The target is phosphopantetheine adenylyltransferase from Lentilactobacillus.

Target sequence: MTKALYAGSFDPITFGHIDVIKRASRIFDKVYVAISINTHKHALFTDEERAEFARQALNQLPNVDVVVSEELTVQLAHSLGATVLVRGVRGGSDLDSEMSIAGLNEKLADDIQTIFIPTAANYRDLSSSMIKEIAKFHGDVSKFVPGPVAQALNDKYQQ

Starting minibinder sequence: MEEITKNEFQRYFDMVIDKGPRFEYEGNVTRVHYEDEDGDSITIALKEEPDGRLRFFLELRRR

Predicted complex (target, then binder):
Amino acid sequence: MTKALYAGSFDPITFGHIDVIKRASRIFDKVYVAISINTHKHALFTDEERAEFARQALNQLPNVDVVVSEELTVQLAHSLGATVLVRGVRGGSDLDSEMSIAGLNEKLADDIQTIFIPTAANYRDLSSSMIKEIAKFHGDVSKFVPGPVAQALNDKYQQ
Amino acid sequence: MEEITKNEFQRYFDMVIDKGPRFEYEGNVTRVHYEDEDGDSITIALKEEPDGRLRFFLELRRR
Repeated sequence: MTKALYAGSFDPITFGHIDVIKRASRIFDKVYVAISINTHKHALFTDEERAEFARQALNQLPNVDVVVSEELTVQLAHSLGATVLVRGVRGGSDLDSEMSIAGLNEKLADDIQTIFIPTAANYRDLSSSMIKEIAKFHGDVSKFVPGPVAQALNDKYQQ
Repeated sequence: MEEITKNEFQRYFDMVIDKGPRFEYEGNVTRVHYEDEDGDSITIALKEEPDGRLRFFLELRRR
């Protein structure tokens, strides 16, 4: 039984993230999606909000569990018995950064492997930061995020 | 830079990993740099000693 961990801020979760998680769920026996509570300064959404968005988006995948933990990524992987860290890769410049991340994680825990799942072409330019900018200027984000997330973004910027 | 624990290093690394930090390699030292929109910055470093032991460092700056 091989378990994977996909950790990130997910502020908010996007269809790009969901695509990677769905693909990972077809490879691994269990996928943990870890909502990081360890954010620099202030996330747009609380960790409870980010976890709920993810649970709603992923509830149809029986081998995917959303977790919120104060444990650091490598320690959480050990606690859950996950031997693989999953990261999505959007393009070549992204890959250099992701290789550096994987290298540091390997030095921190040599019993954990990183794998990369290529982001589908239609989500390649999609990031949580870009989606927040679109919503901030009252653009339509419904093509990039689940309905509840789109509504929450609209509520943050149109009040 | 101030020497920190492995756990403290991992905390800052997890904090900036999704924010597009910049990596710099210099001999046996790897540095990770992040500067936010306010000009505040986090720099962490991992140094690999000749005996294989790892040491960890942090620098926080406020503008």

All structures and binding outcomes described here were predicted by computation, and none was measured.

## Q10A and K47Q

The first variant combined Q10A in the binder's first helix with K47Q in its third strand, and was predicted to strengthen binding. Q10 had rested against target L72 and L108, whereas alanine kept only L72. Position 47 made no lasting contact in either form. A small nonpolar group may suit these leucines better than an amide, although neither substitution was tested alone. Both were carried into the baseline, the best design so far.

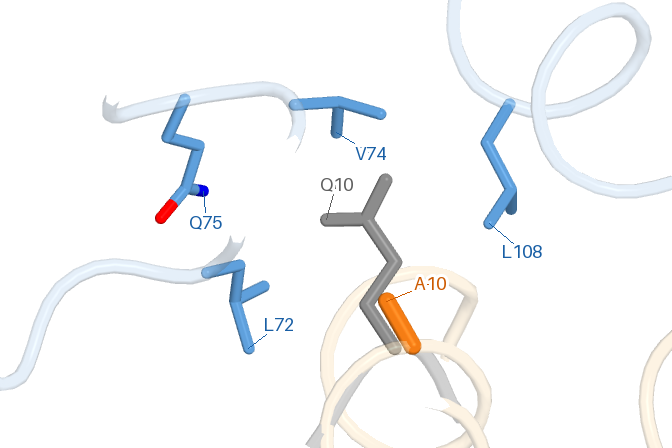
Q10A beside target L72, V74, Q75 and L108, with the old side chain gray, the new one orange and target residues blue. The close-ups each come from a single predicted structure, whose polar contacts are dashed; only those that persist from model to model count as bonds in the text.

## D38A

With D38A in a binder loop, the modelled interface deteriorated sharply. The aspartate had formed a salt bridge with target K41, which alanine could not replace. Binder Y34 and I42 also lost their packing against target H40, suggesting that the effect spread to the neighboring strands.

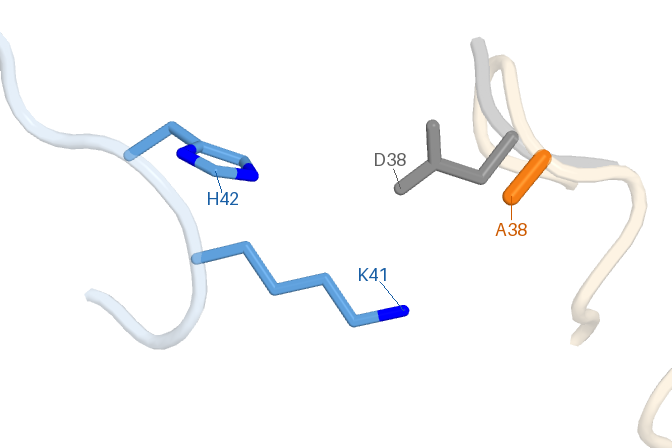
D38A near target K41 and H42.

## K19S and F23N

Pairing K19S with F23N was predicted to weaken binding greatly. Loop position 19 only grazed target H40 as either residue. F23, on the first strand, had covered target S97, S100, I101 and L104, but asparagine reached only S100. Loss of aromatic packing on this target helix was the likelier cause, though it was not isolated.

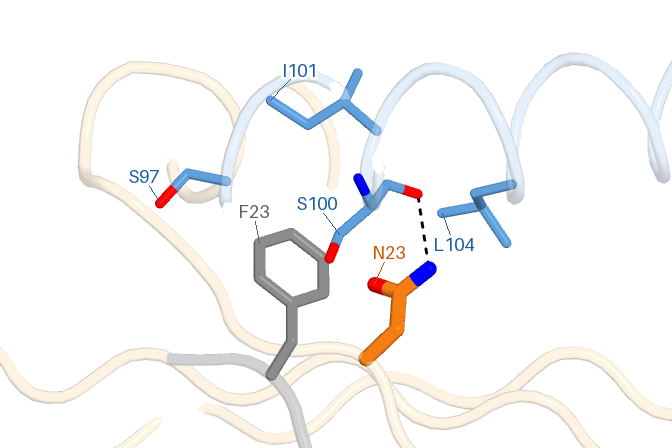
F23N against target S97, S100, I101 and L104.

## A10F

A10F brought a large predicted loss of binding. The ring extended the helix's contacts from target L72 to L104 and L108. However, binder K6 lost its hydrogen bond to the backbone of target L108, F9 lost its packing on that leucine, and D18 lost its salt bridge to target R87. The added bulk probably disturbed the seating of the helix.

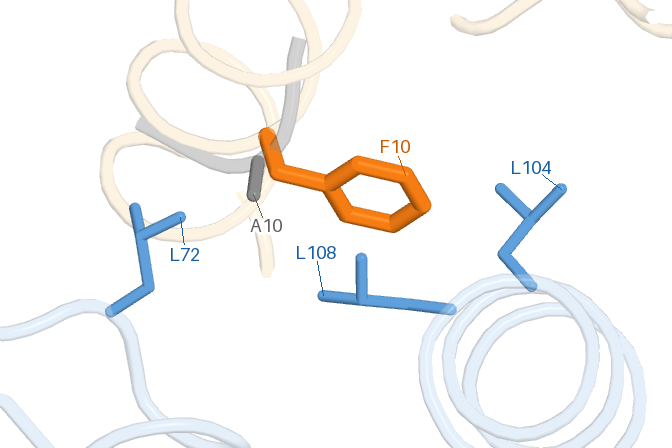
A10F among target L72, L104 and L108.

## M15Q and Y25F

The modelled interface deteriorated when M15Q accompanied Y25F. On the helix, glutamine retained methionine's contacts with target N38, T39 and H40 and added a backbone-to-backbone hydrogen bond with N38. On the first strand, phenylalanine still touched target S100 but lacked the hydroxyl that had bonded to it. That lost bond may have mattered, but the two effects could not be separated.

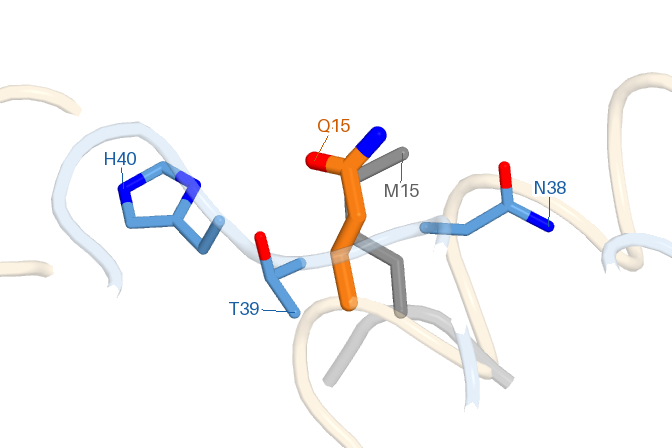
M15Q beside target N38, T39 and H40.

## A10N and D40Q

Together, A10N and D40Q were predicted to weaken binding severely. Asparagine touched target L108 as well as L72, returning an amide to this nonpolar patch. Glutamine at position 40, on the third strand, gave up the salt bridge to target K41. Either change could have been costly.

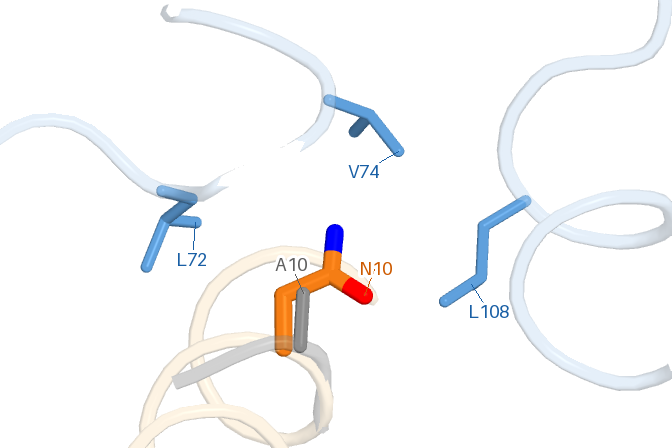
A10N near target L72, V74 and L108.

## D40W

Predicted binding weakened with D40W. Tryptophan abandoned the salt bridge to target K41 and found no stable contact of its own, while binder Y34 and I42 lost touch with target H40. Charge appeared more useful here than a large hydrophobic surface.

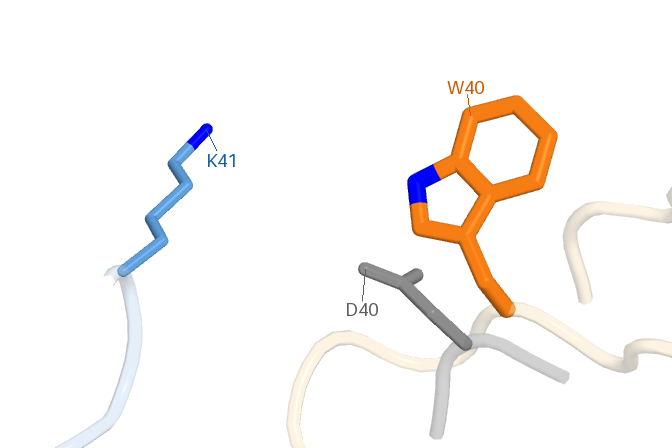
D40W near target K41.

## P21L and E37I

The loop substitutions P21L and E37I made the modelled interface deteriorate. Proline had only brushed target S97, whereas leucine packed against I101. Position 37 went from no persistent contact to a marginal one with target H42, and binder I42 lost target H40. These contacts did not clearly explain the decline; removing proline may have loosened its loop.

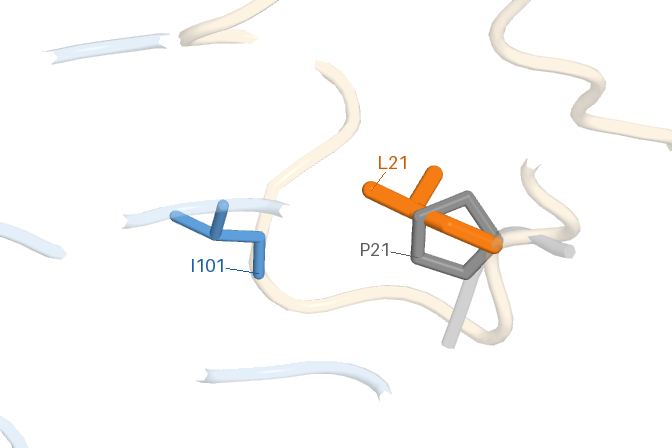
P21L beside target I101.

## D36N

D36N, on the second strand, was predicted to weaken binding substantially. Aspartate had packed against and hydrogen-bonded to target H40 while forming a salt bridge with K41. Asparagine kept none of this, and binder Y34 and I42 also lost H40. Since the two side chains are nearly the same size, the charged carboxylate was probably what mattered.

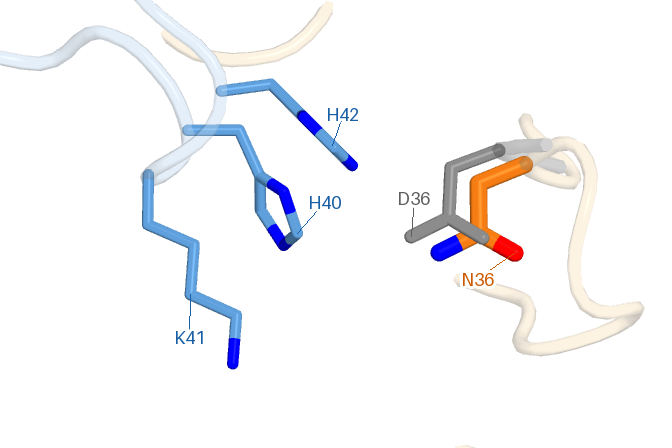
D36N near target H40, K41 and H42.

## D38Q

The variant carrying D38Q was predicted to weaken binding. Like alanine, glutamine forfeited the salt bridge to target K41, but this time the surrounding contacts survived. That may explain the milder penalty, though a neutral polar group still fell short of the acid.

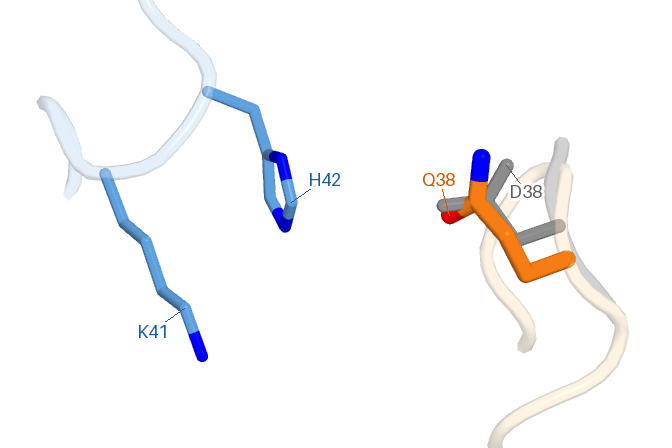
D38Q near target K41 and H42.

## L46R

After L46R, the modelled interface deteriorated drastically. Leucine, on the third strand, had packed against target L104 and K107. The variant could not be placed on the target with confidence, so its contacts were unknown. A positive charge would plausibly be unwelcome between a leucine and a lysine.

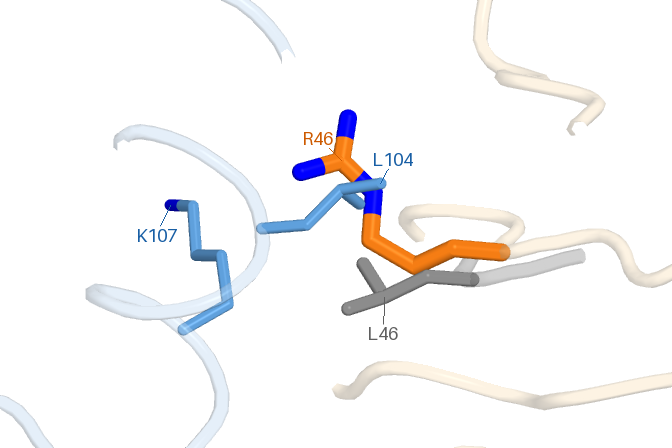
L46R with target L104 and K107.

## Y25H

Y25H was predicted to strengthen binding. Histidine preserved tyrosine's hydrogen bond to target S100, so the contacts alone did not account for the gain. A smaller ring may have made the same bond with a better fit. The substitution joined Q10A and K47Q in the baseline.

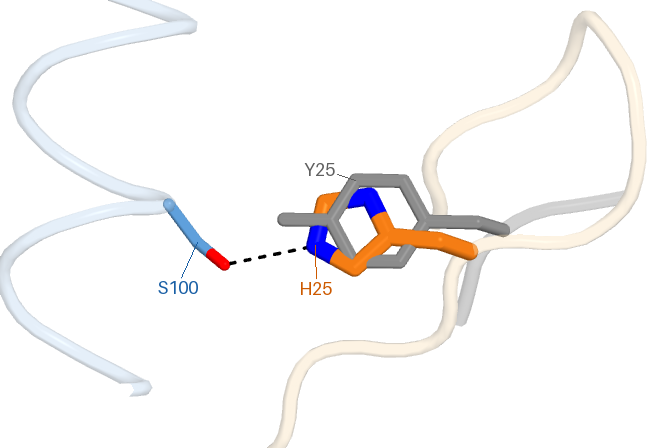
Y25H beside target S100.

## H25K and D38Y

Introducing H25K with D38Y weakened predicted binding. Lysine lost the hydrogen bond to target S100, and tyrosine lost the salt bridge to target K41. Neither found a stable new partner, and closer packing of binder K19 on target H40 did not compensate. The share due to each substitution remained unresolved.

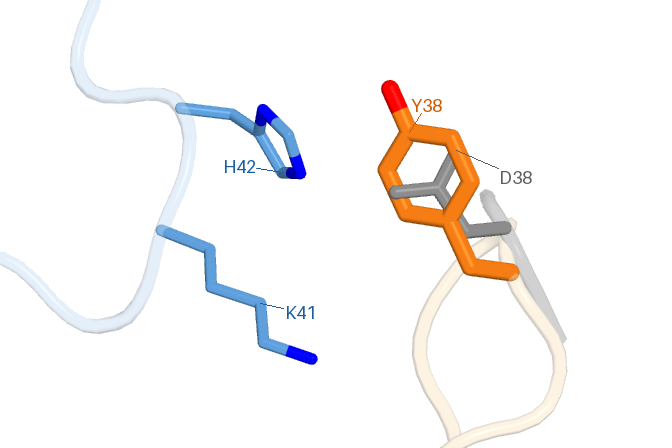
D38Y near target K41 and H42.

## D14R and I17P

The modelled interface deteriorated markedly with D14R and I17P. D14, on the helix, had hydrogen-bonded to the side chain and backbone of target T73; arginine bonded instead to the backbones of target I37 and E70. In the following loop, proline lost isoleucine's packing on target R87 and I101. The binder shifted, with K6 leaving target L108 and N7 leaving target L72. The new bonds apparently could not make up for the original arrangement.

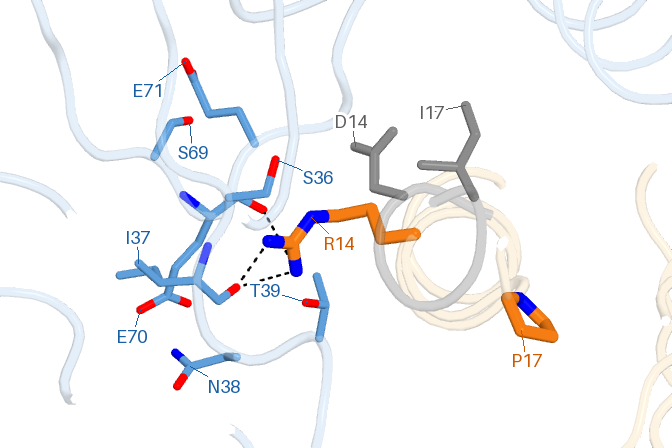
D14R and I17P, with target residues including I37, T39 and E70.

## K19E

K19E left predicted binding essentially unchanged, and the baseline was retained. Lysine had skimmed target H40, and glutamate merely skimmed target S9, consistent with a peripheral position that tolerates charge reversal. Binder D38 lost its salt bridge to target K41 without an evident penalty, so that bridge alone may not explain the results at position 38.

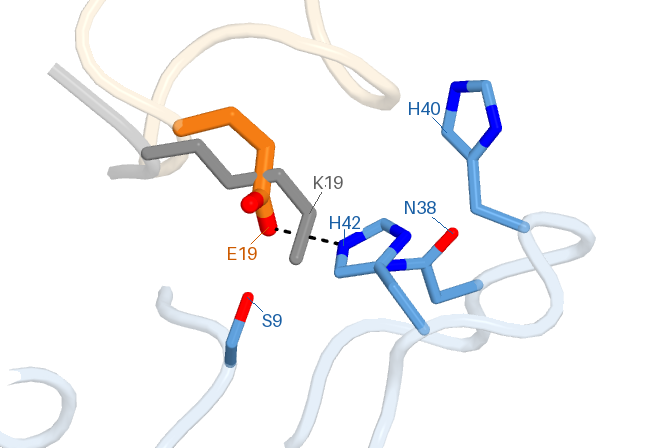
K19E near target S9, N38, H40 and H42.

## I17V

The modelled interface improved with I17V. Valine, shorter by one carbon, kept the packing on target I101 and dropped the contact with R87. Trimming the side chain may have eased crowding beside that arginine, the salt-bridge partner of binder D18. This substitution was carried into the baseline.

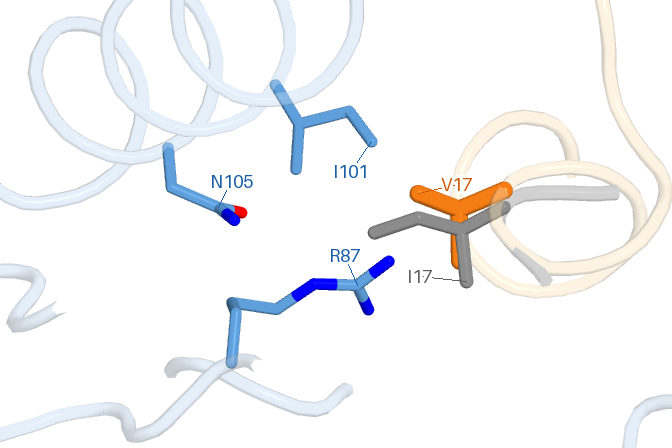
I17V beside target R87, I101 and N105.

## D14E and M15E

Combining D14E with M15E on the helix was predicted to weaken binding considerably. E14 still hydrogen-bonded to the side chain of target T73 but no longer to its backbone. E15 replaced methionine's light contacts with hydrogen bonds to target T39 and the H40 backbone, while binder Y34 and D36 lost their hold on H40. The longer acid at 14 may have fitted poorly, or E15 may have displaced those neighbors.

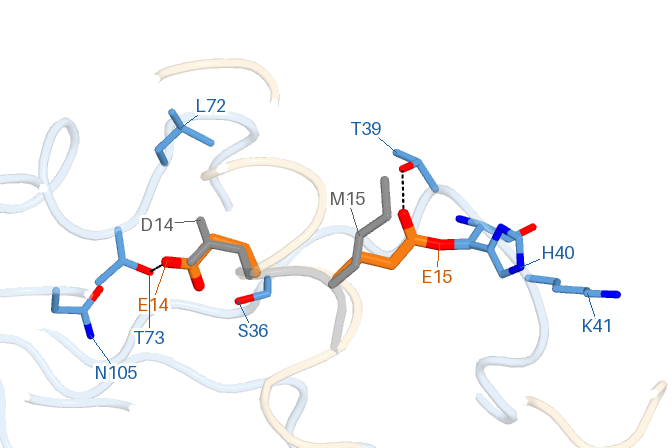
D14E and M15E, with target residues including T39, H40, K41 and T73.

## What the target favors

The best design carried Q10A, I17V, Y25H and K47Q. Its interface was modelled with confidence, and it was predicted to bind far more strongly than the starting design.

Final sequence: MEEITKNEFARYFDMVVDKGPRFEHEGNVTRVHYEDEDGDSITIALQEEPDGRLRFFLELRRR

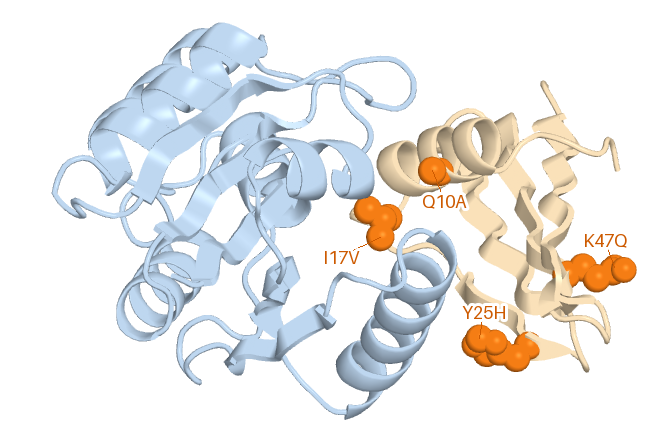
The final complex, with the target pale blue, the binder pale orange and side chains that differ from the start as orange spheres.

The predictions favor nonpolar cover for target L72, I101, L104 and L108, supplied by binder F9, A10, F13, V17, F23 and L46. Size matters: alanine is preferred at 10 and valine at 17, while the broad ring at 23 appears worth keeping.

Around that surface, they favor aspartates at binder positions 36, 38 and 40, facing target H40 and K41, with D36 especially sensitive. They also support the short D14 side chain against target T73 and a compact hydrogen-bonding ring at 25 against target S100. Salt bridges from binder D18 to target R87 and from binder E48 to target K107 were present in the final model but were not tested directly.

The changes to avoid, by these predictions, are bulk at binder position 10, positive charge at 46 and neutral replacements for the acids facing target K41. New contacts were no guarantee of improvement, especially when established ones were lost along the way.